# Substitutions in a minibinder against a cyanobacterial GCN5 N-acetyltransferase

The starting design was a helical, 92-residue minibinder directed at a GCN5 N-acetyltransferase from Cyanobacteriota.

Target sequence: MYRNIDTLTDDQAIQLYELYQYEWWTKGRTLDDVRKMLIYSDYIFGICESHSQELVAFARAVSDHTYRAIVYDVIVAANHRHQGLGSLLIEQIVSHPEISQLECIQLFCLPEMIPFYQKFGFAKPETSLLVRQRVEKS

Starting binder: NIVEEFEEVFEKGEVDKQEFSRLMREAIRAIKEKVYGGELSQEDAEELQALSERMKDLYEEPGIDIESLLNEDSPEGKVFKKILERIKEILQ

The predicted pose of the binder on its target:
């Protein structure tokens, strides 16, 4: 059985750190930075296995509490995929009492994920996203 | 001190919704800093985390009446006050 959680224990923060190592866009994050990130994330959306309390799905949101929230790091553990957990996370986010009152909810996703998010009312914007990368890693 | 701000709100028995939400966010952030900071025993960190979850559950209920949470005589107000008092004890 799965259980929704809105905070992570430190053990679950460590488990999130481990999940990040298996995803191409989050690998290389340190445990200390994961803890810092969790502290400064306004909303945490987790799913754990009820018996073990293992973290199996995660998302977070950052908000100005007035106009917008942006969702980051939607992750479902590989061995728990195809169980509807991604949909469960997004349903929690879009129905959240505070987030649902904002003008919009935003997220960034790979093109192949667009049909998934469109089921929840997300749409491609009229505007573009520009990204400036930190210069020179080596 | 966020716990002191909540205590002041309890004494007055009223606060607007935006200010209450700000206090809740600051309290949750303070709890996270303590839980992840490594200074607490495992038992205290687990209790603080559980208290944080209970506190959020109370205020995020659909249709929640903030004034009832601040009323010491209401069932939800009694629970909320006990949660804050225990958080204060752990954070000292």
């Amino acid at each position: 059985m799965y259980r929704n959680i809105d905070t992570l224990t430190d053990d679950q923060a460590i488990q999130l750190y481990e999940l990040y190592q298996y995803e191409w866009w989050t690998k290389g994050r340190t445990l200390d930075d994961v803890r810092k990130m969790l502290i400064y994330s306004d909303y945490i959306f987790g799913i754990c296995e009820s018996h073990s309390q293992e973290l199996v799905a995660f998302a977070r949101a950052v908000s100005d509490h007035t106009y917008r929230a942006i969702v980051y790091d939607v992750i479902v553990a590989a061995n728990h995929r195809h169980q509807g957990l991604g949909s469960l996370l997004i349903e929690q986010i879009v129905s959240h009492p505070e987030i649902s009152q904002l003008e919009c909810i935003q997220l960034f996703c790979l093109p192949e994920m667009i049909p998934f998010y469109q089921k929840f009312g997300f749409a491609k914007p009229e505007t573009s996203l520009l990204v400036r990368q930190r210069v020179e890693k080596s | 001190n966020i716990v002191e701000e909540f205590e002041e709100v309890f004494e007055k028995g009223e606060v607007d919704k935006q200010e209450f939400s700000r206090l809740m966010r600051e309290a949750i952030r303070a709890i996270k800093e303590k839980v992840y900071g490594g200074e607490l025993s495992q038992e205290d960190a687990e209790e603080l985390q559980a208290l944080s979850e209970r506190m959020k559950d109370l205020y995020e209920e659909p249709g929640i009446d903030i004034e009832s949470l601040l009323n010491e005589d209401s069932p939800e107000g009694k629970v909320f006050k006990k949660i804050l008092e225990r958080i204060k004890e752990i954070l000292q």

All structures and binding effects here were computed, and confirming them would take experiments.

On binder helix 2, Arg25 hydrogen-bonded to target His65, while Arg29, Lys32, Glu33 and Tyr36 gathered around target Ile39. On helix 3, Gln49, Glu53 and Lys56 met the target loop from Asp6 to Thr9, Tyr59 bonded to target Glu98, and Asp57 and Glu60 lay near target Asp6. Each design was compared with the template, the best sequence up to that point.

## 1. R25V + Q49E + D57E

Our model suggested that R25V + Q49E + D57E severely hindered recognition of the target. No reliable pose emerged. Valine could not reproduce Arg25's hydrogen bond to target His65, and Glu49 put an acid where glutamine had bonded to target Thr7 and Leu8. Glu57 kept a negative charge near target Asp6.

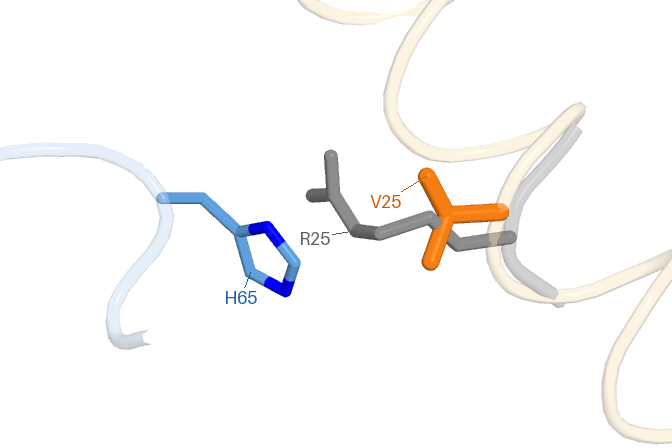
R25V overlaid on the earlier pose near target His65, with the old side chain gray, the new one orange and target residues blue. These views use one predicted model apiece and draw its polar contacts as dashes; the discussion ignores those that don't recur across predictions.

## 2. R29N + Y36F

In the R29N + Y36F variant, predicted recognition was far poorer than in the template. Its placement was uncertain. Arg29 had lain against target Ile39 and Tyr40, which asparagine may have been too short to cover. Phenylalanine lacked the hydroxyl that tied Tyr36 to the backbone of target Leu8.

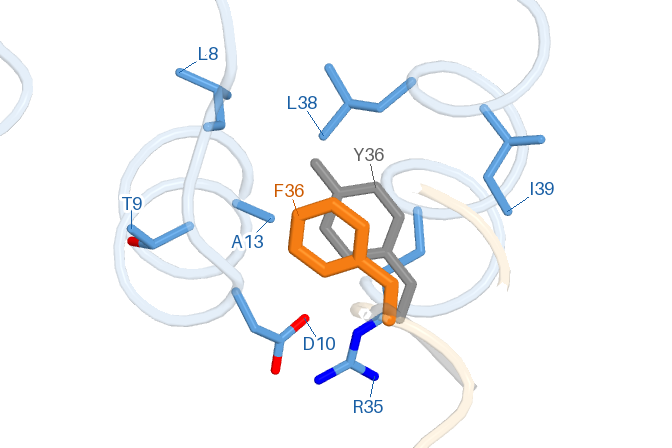
Y36F overlaid on the earlier pose, among target Leu8, Asp10, Arg35, Leu38 and Ile39.

## 3. R25N + Y36L

Flag on R25N + Y36L: possible large affinity loss. The binder found no convincing position. Leucine gave up both Tyr36's hydroxyl and the ring that rested on target Asp10, Arg35, Leu38 and Ile39, while Asn25 had much less reach toward target His65.

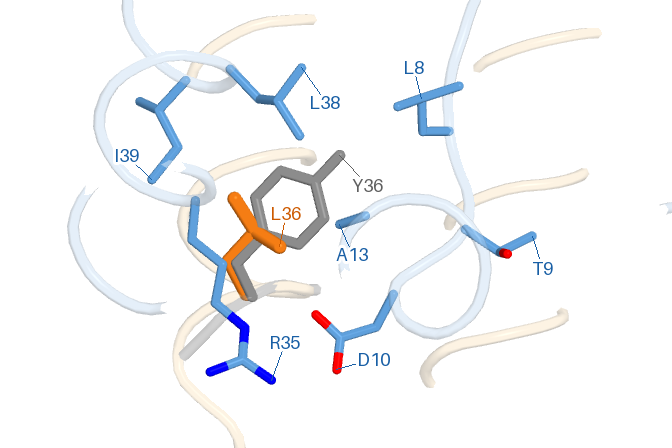
Y36L placed on the earlier pose beside target Leu8, Arg35, Leu38 and Ile39.

## 4. R25H + K32V

The model suggested that R25H + K32V strongly impaired recognition. Lys32 had hydrogen-bonded to the backbone of target Leu38 and Ser41, a job suited to its amine and impossible for a valine side chain. His25 also shortened the contact partner of target His65. Without a trustworthy pose, the effects could not be separated.

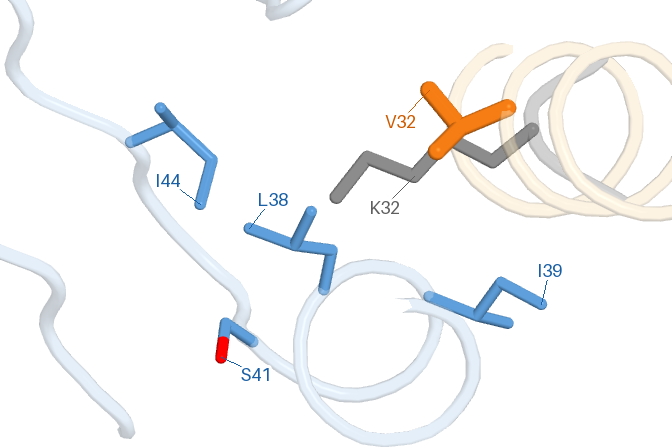
K32V superimposed on the earlier pose near target Leu38, Ile39 and Ser41.

## 5. K32R + E33M

For K32R + E33M, computed recognition fell below the template's. The docking was again unsettled. Arginine preserved the charge of Lys32, but its broad tip may have fitted the target backbone less well. Methionine replaced a glutamate that had leaned on target Ile39.

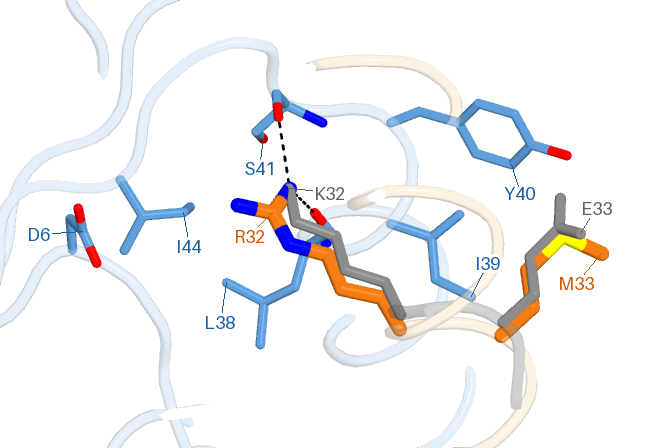
K32R and E33M with target Leu38, Ile39, Tyr40 and Ser41.

## 6. R29D + E33Q + S52A

Flag on R29D + E33Q + S52A: a predicted steep drop in affinity. No dependable complex was obtained. Asp29 put a short acid where arginine had covered target Ile39 and Tyr40, plausibly the harshest change. Gln33 kept glutamate's shape, and Ser52 had only grazed target Thr7.

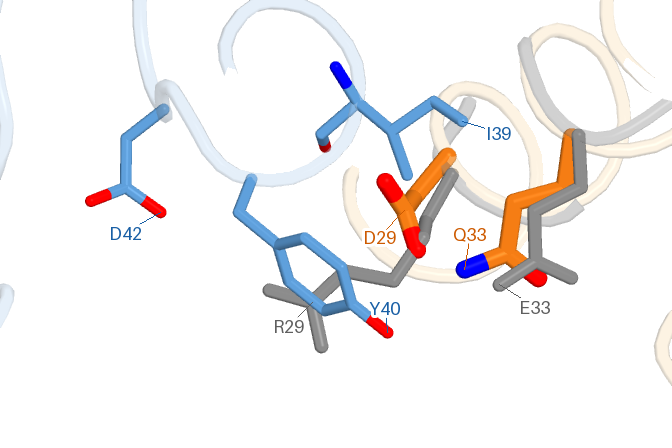
R29D and E33Q overlaid on the earlier pose near target Ile39, Tyr40 and Asp42.

## 7. K32M + Y59D

Our model indicated that K32M + Y59D greatly weakened recognition. The pose was unresolved. Methionine resembled Lys32 in length but had no amine for the target backbone. Asp59 replaced a hydrogen-bond donor to target Glu98 with a potentially repelling charge.

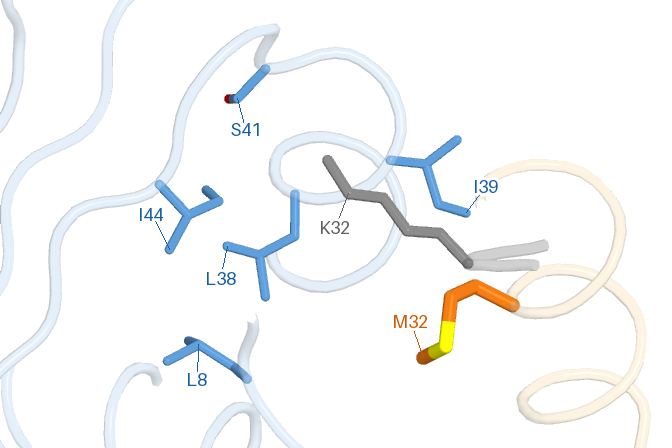
K32M set on the earlier pose beside target Leu38, Ile39 and Ser41.

## 8. R25Y + E53G

In the R25Y + E53G variant, modelled recognition was much poorer than in the template. No clear arrangement emerged. A rigid ring replaced the flexible arginine at target His65. Glycine removed Glu53's hydrogen bond and packing with target Thr7, and may have loosened helix 3.

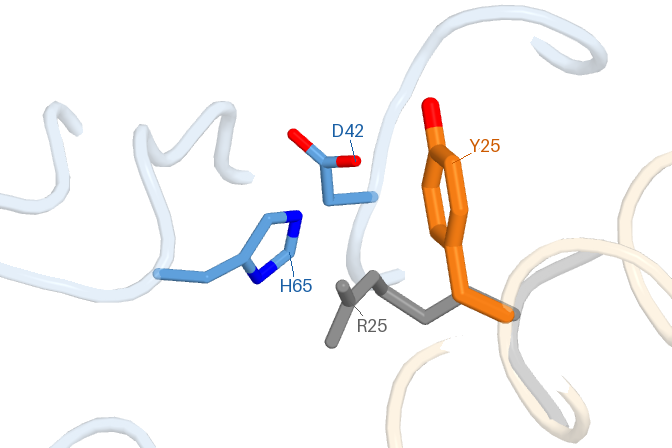
R25Y overlaid on the earlier pose near target Asp42 and His65.

## 9. R25I + R29E

Flag on R25I + R29E: possible major loss of affinity. The binder could not be placed reliably. Arginines that had met target His65, Ile39 and Tyr40 became a hydrophobe and an acid, which may have suited a surface near target Asp42 poorly.

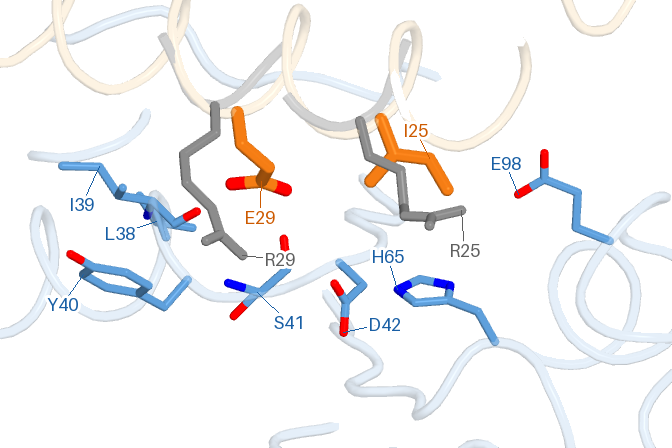
R25I and R29E on the earlier pose, with target Ile39, Tyr40, Asp42 and His65.

## 10. R25K + E33N + K56Q

The model suggested that R25K + E33N + K56Q sharply reduced recognition. Lys25 kept the charge facing target His65 but lacked arginine's flat hydrogen-bonding group. Asn33 offered less surface to target Ile39, and Gln56 replaced a lysine bonded to the backbone of target Asp6. The pose was too uncertain to assign a cause.

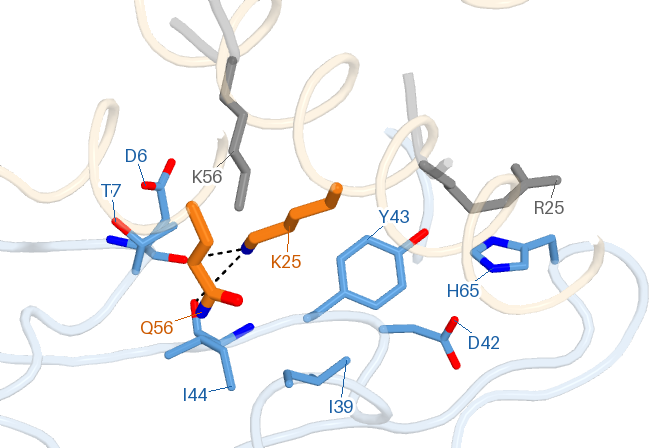
R25K and K56Q with target Asp6, Thr7, Asp42 and His65.

## 11. E60Y + E61R

In the E60Y + E61R variant, predicted recognition improved over the template. Glu60 had sat near the like charge of target Asp6, whereas Tyr60 lay against target His96, Pro97 and Glu98 and hydrogen-bonded to Glu98. Binder Ser21 also bonded to Glu98, and Asp57 no longer crowded Asp6.

Loop position 61 made no lasting contact before or after, so added packing and reduced repulsion at position 60 seemed the likelier explanation. This design became the template.

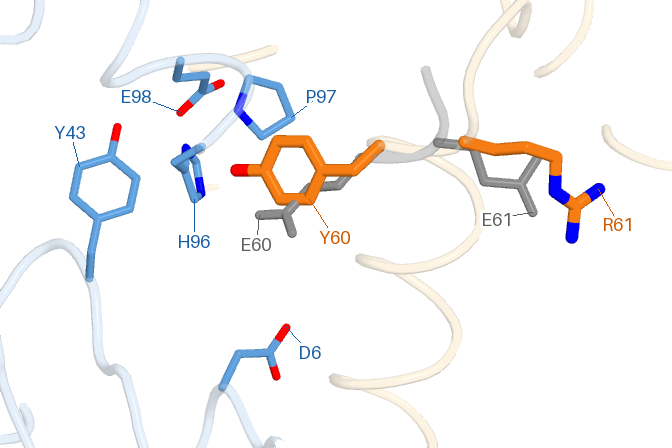
E60Y and E61R with target Asp6, His96, Pro97 and Glu98.

## 12. V35I + Q49T

Flag on V35I + Q49T: possible affinity gain. Val35 had brushed target Asp10, and the larger isoleucine extended that light contact along Thr7 to Asp10. Thr49 gave up glutamine's hydrogen bonds to target Thr7 and Leu8 and instead nestled against Thr7 and Thr9. Binder Lys56 gained a bond to Thr7, while Ser21 lost its bond to target Glu98.

A closer fit to the loop may have outweighed the lost bonds. Both substitutions were carried forward.

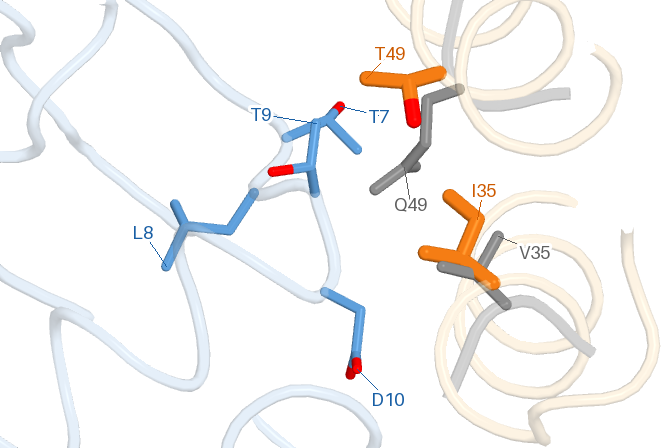
Q49T and V35I beside target Thr7, Leu8, Thr9 and Asp10.

## 13. R25Q + K32Y

Our model suggested that R25Q + K32Y badly hindered recognition. No credible pose remained. In the template, Lys32 bonded to the backbone of target Leu38, Ile39 and Ser41, a network that a bulky tyrosine was unlikely to rebuild. Gln25 also removed the positive charge beside target His65.

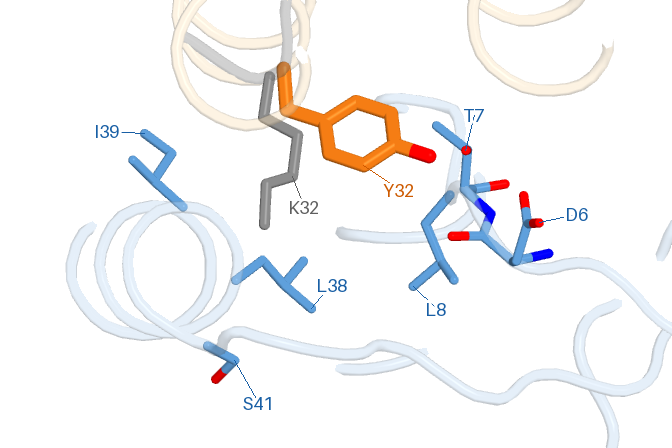
K32Y overlaid on the earlier pose near target Leu38, Ile39 and Ser41.

## 14. Y36F + K56R

For Y36F + K56R, computed recognition was far below the template's. Arg56 retained lysine's contacts, including the salt bridge to target Asp6 and the bond to Thr7. Phe36 kept the ring's packing and added target Ala13, but lost the hydrogen bond to the Leu8 backbone. That pointed to the tyrosine hydroxyl, although Y36F was never tested alone.

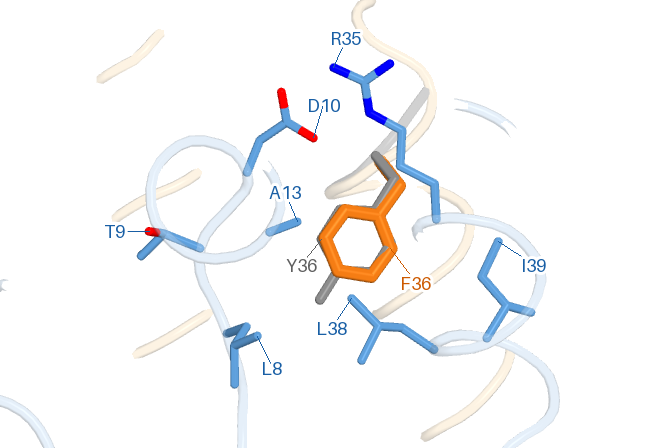
Y36F among target Leu8, Asp10, Ala13, Arg35, Leu38 and Ile39.

## 15. Q42K + E53N + K56Q

Flag on Q42K + E53N + K56Q: a predicted rise in affinity. Lys42 formed a salt bridge with target Asp11, where glutamine had made no steady contact. Glu53 had by then been sitting near the like charge of target Asp6, whereas neutral Asn53 bonded to the backbone of Asp6 and Thr7. Gln56 lost lysine's salt bridge and backbone bond to Asp6 but still touched it and bonded to Thr7.

Elsewhere on the binder, Ser21 regained target Glu98, Ser52 settled against Thr7, and Glu46 came unfavorably near Asp11. K56Q had also appeared in design 10, so it was evidently tolerable in at least this setting. The combination became the template.

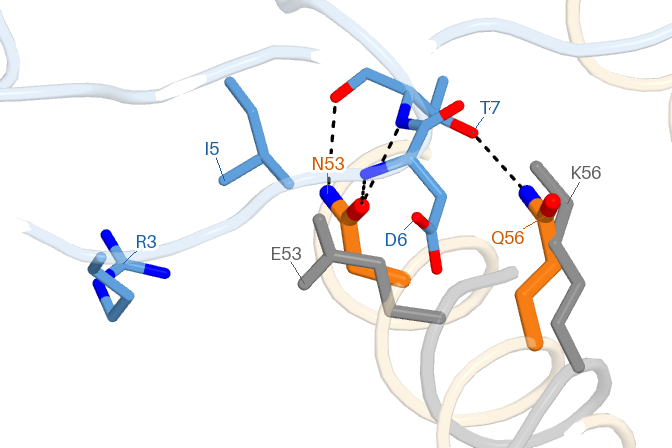
E53N and K56Q beside target Ile5, Asp6 and Thr7.

## 16. E4D + E33I + L70A

The model suggested that E4D + E33I + L70A left recognition essentially unchanged. Ile33 rested on target Ile39 as glutamate had, implying that the charge mattered little there. Positions 4 and 70, on helices 1 and 4, had no stable target contact in either form. The template was kept.

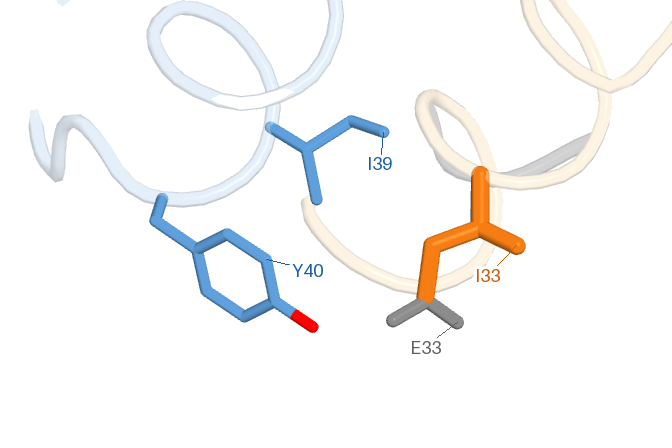
E33I next to target Ile39 and Tyr40.

## 17. N53F + Y59F

In the N53F + Y59F variant, predicted recognition was much poorer than in the template. Phe53 touched target Asp6 but could not make asparagine's backbone bonds. Phe59, lacking a hydroxyl, only skimmed target Glu98. A new bond from binder Gln56 to Asp6 apparently did not compensate.

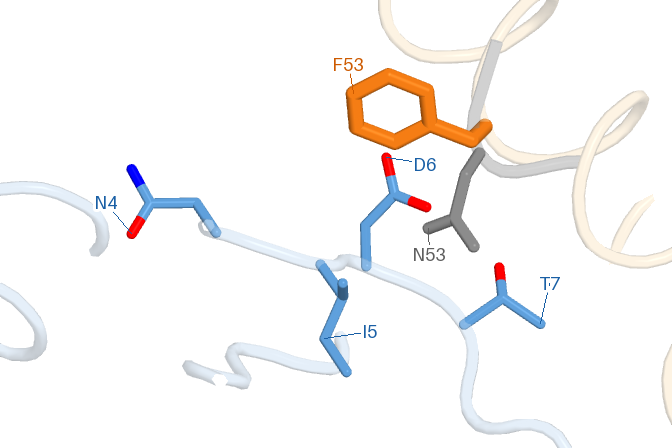
N53F beside target Asn4, Ile5, Asp6 and Thr7.

## 18. Q56R + Y60A

Flag on Q56R + Y60A: possible affinity loss. Arg56 traded the bond to target Thr7 for a salt bridge with Asp6 and a bond to His96. Ala60 only just reached target Pro97, giving up tyrosine's packing and its bond to Glu98. The missing ring was the likelier cause, consistent with design 11.

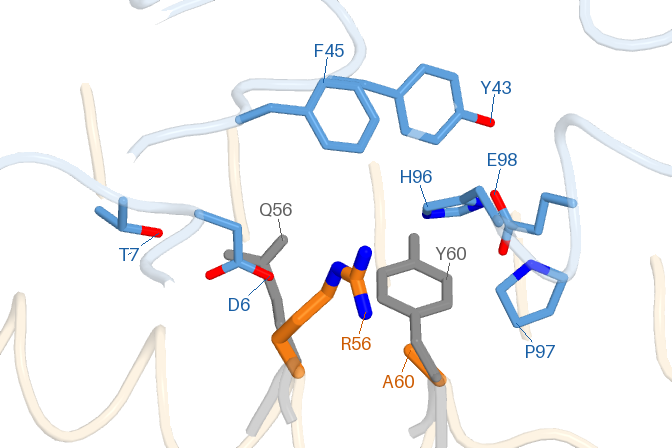
Q56R and Y60A with target Asp6, Thr7, His96, Pro97 and Glu98.

## The best design

Design 15 was the best overall, carrying V35I + Q42K + Q49T + E53N + K56Q + E60Y + E61R. It was predicted to bind far better than the start, with a confidently modelled interface.

Final binder: NIVEEFEEVFEKGEVDKQEFSRLMREAIRAIKEKIYGGELSKEDAEELTALSNRMQDLYYRPGIDIESLLNEDSPEGKVFKKILERIKEILQ

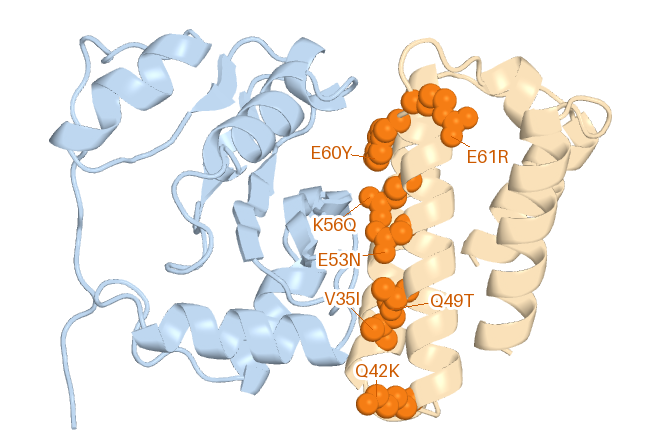
The final complex, with the target pale blue, the binder pale orange and side chains that differ from the start as orange spheres.

## What this target wants from a binder

On binder helix 2, the predictions favored Arg25 at target His65, Arg29 against Tyr40, Lys32 at the backbone around Ile39, and Tyr36 with its hydroxyl on the Leu8 backbone. Every design replacing one of these fared worse, even with similar side chains, though always alongside other substitutions. Position 33 accepted glutamate or isoleucine.

On helix 3, they favored compact, neutral polar residues along the target's Asp6 to Thr9 loop: Thr49, Asn53 and Gln56, with Ile35 nearby on helix 2. They also favored Lys42 opposite target Asp11, and tyrosines at 59 and 60 to bond to Glu98, the latter also covering His96 and Pro97.

The predictions argued against acids at binder positions 53 and 60 near target Asp6, against trading hydrogen-bonding side chains at 36, 53 and 59 for phenylalanine, and against shrinking Tyr60. Because substitutions came in groups, these preferences remain inferences.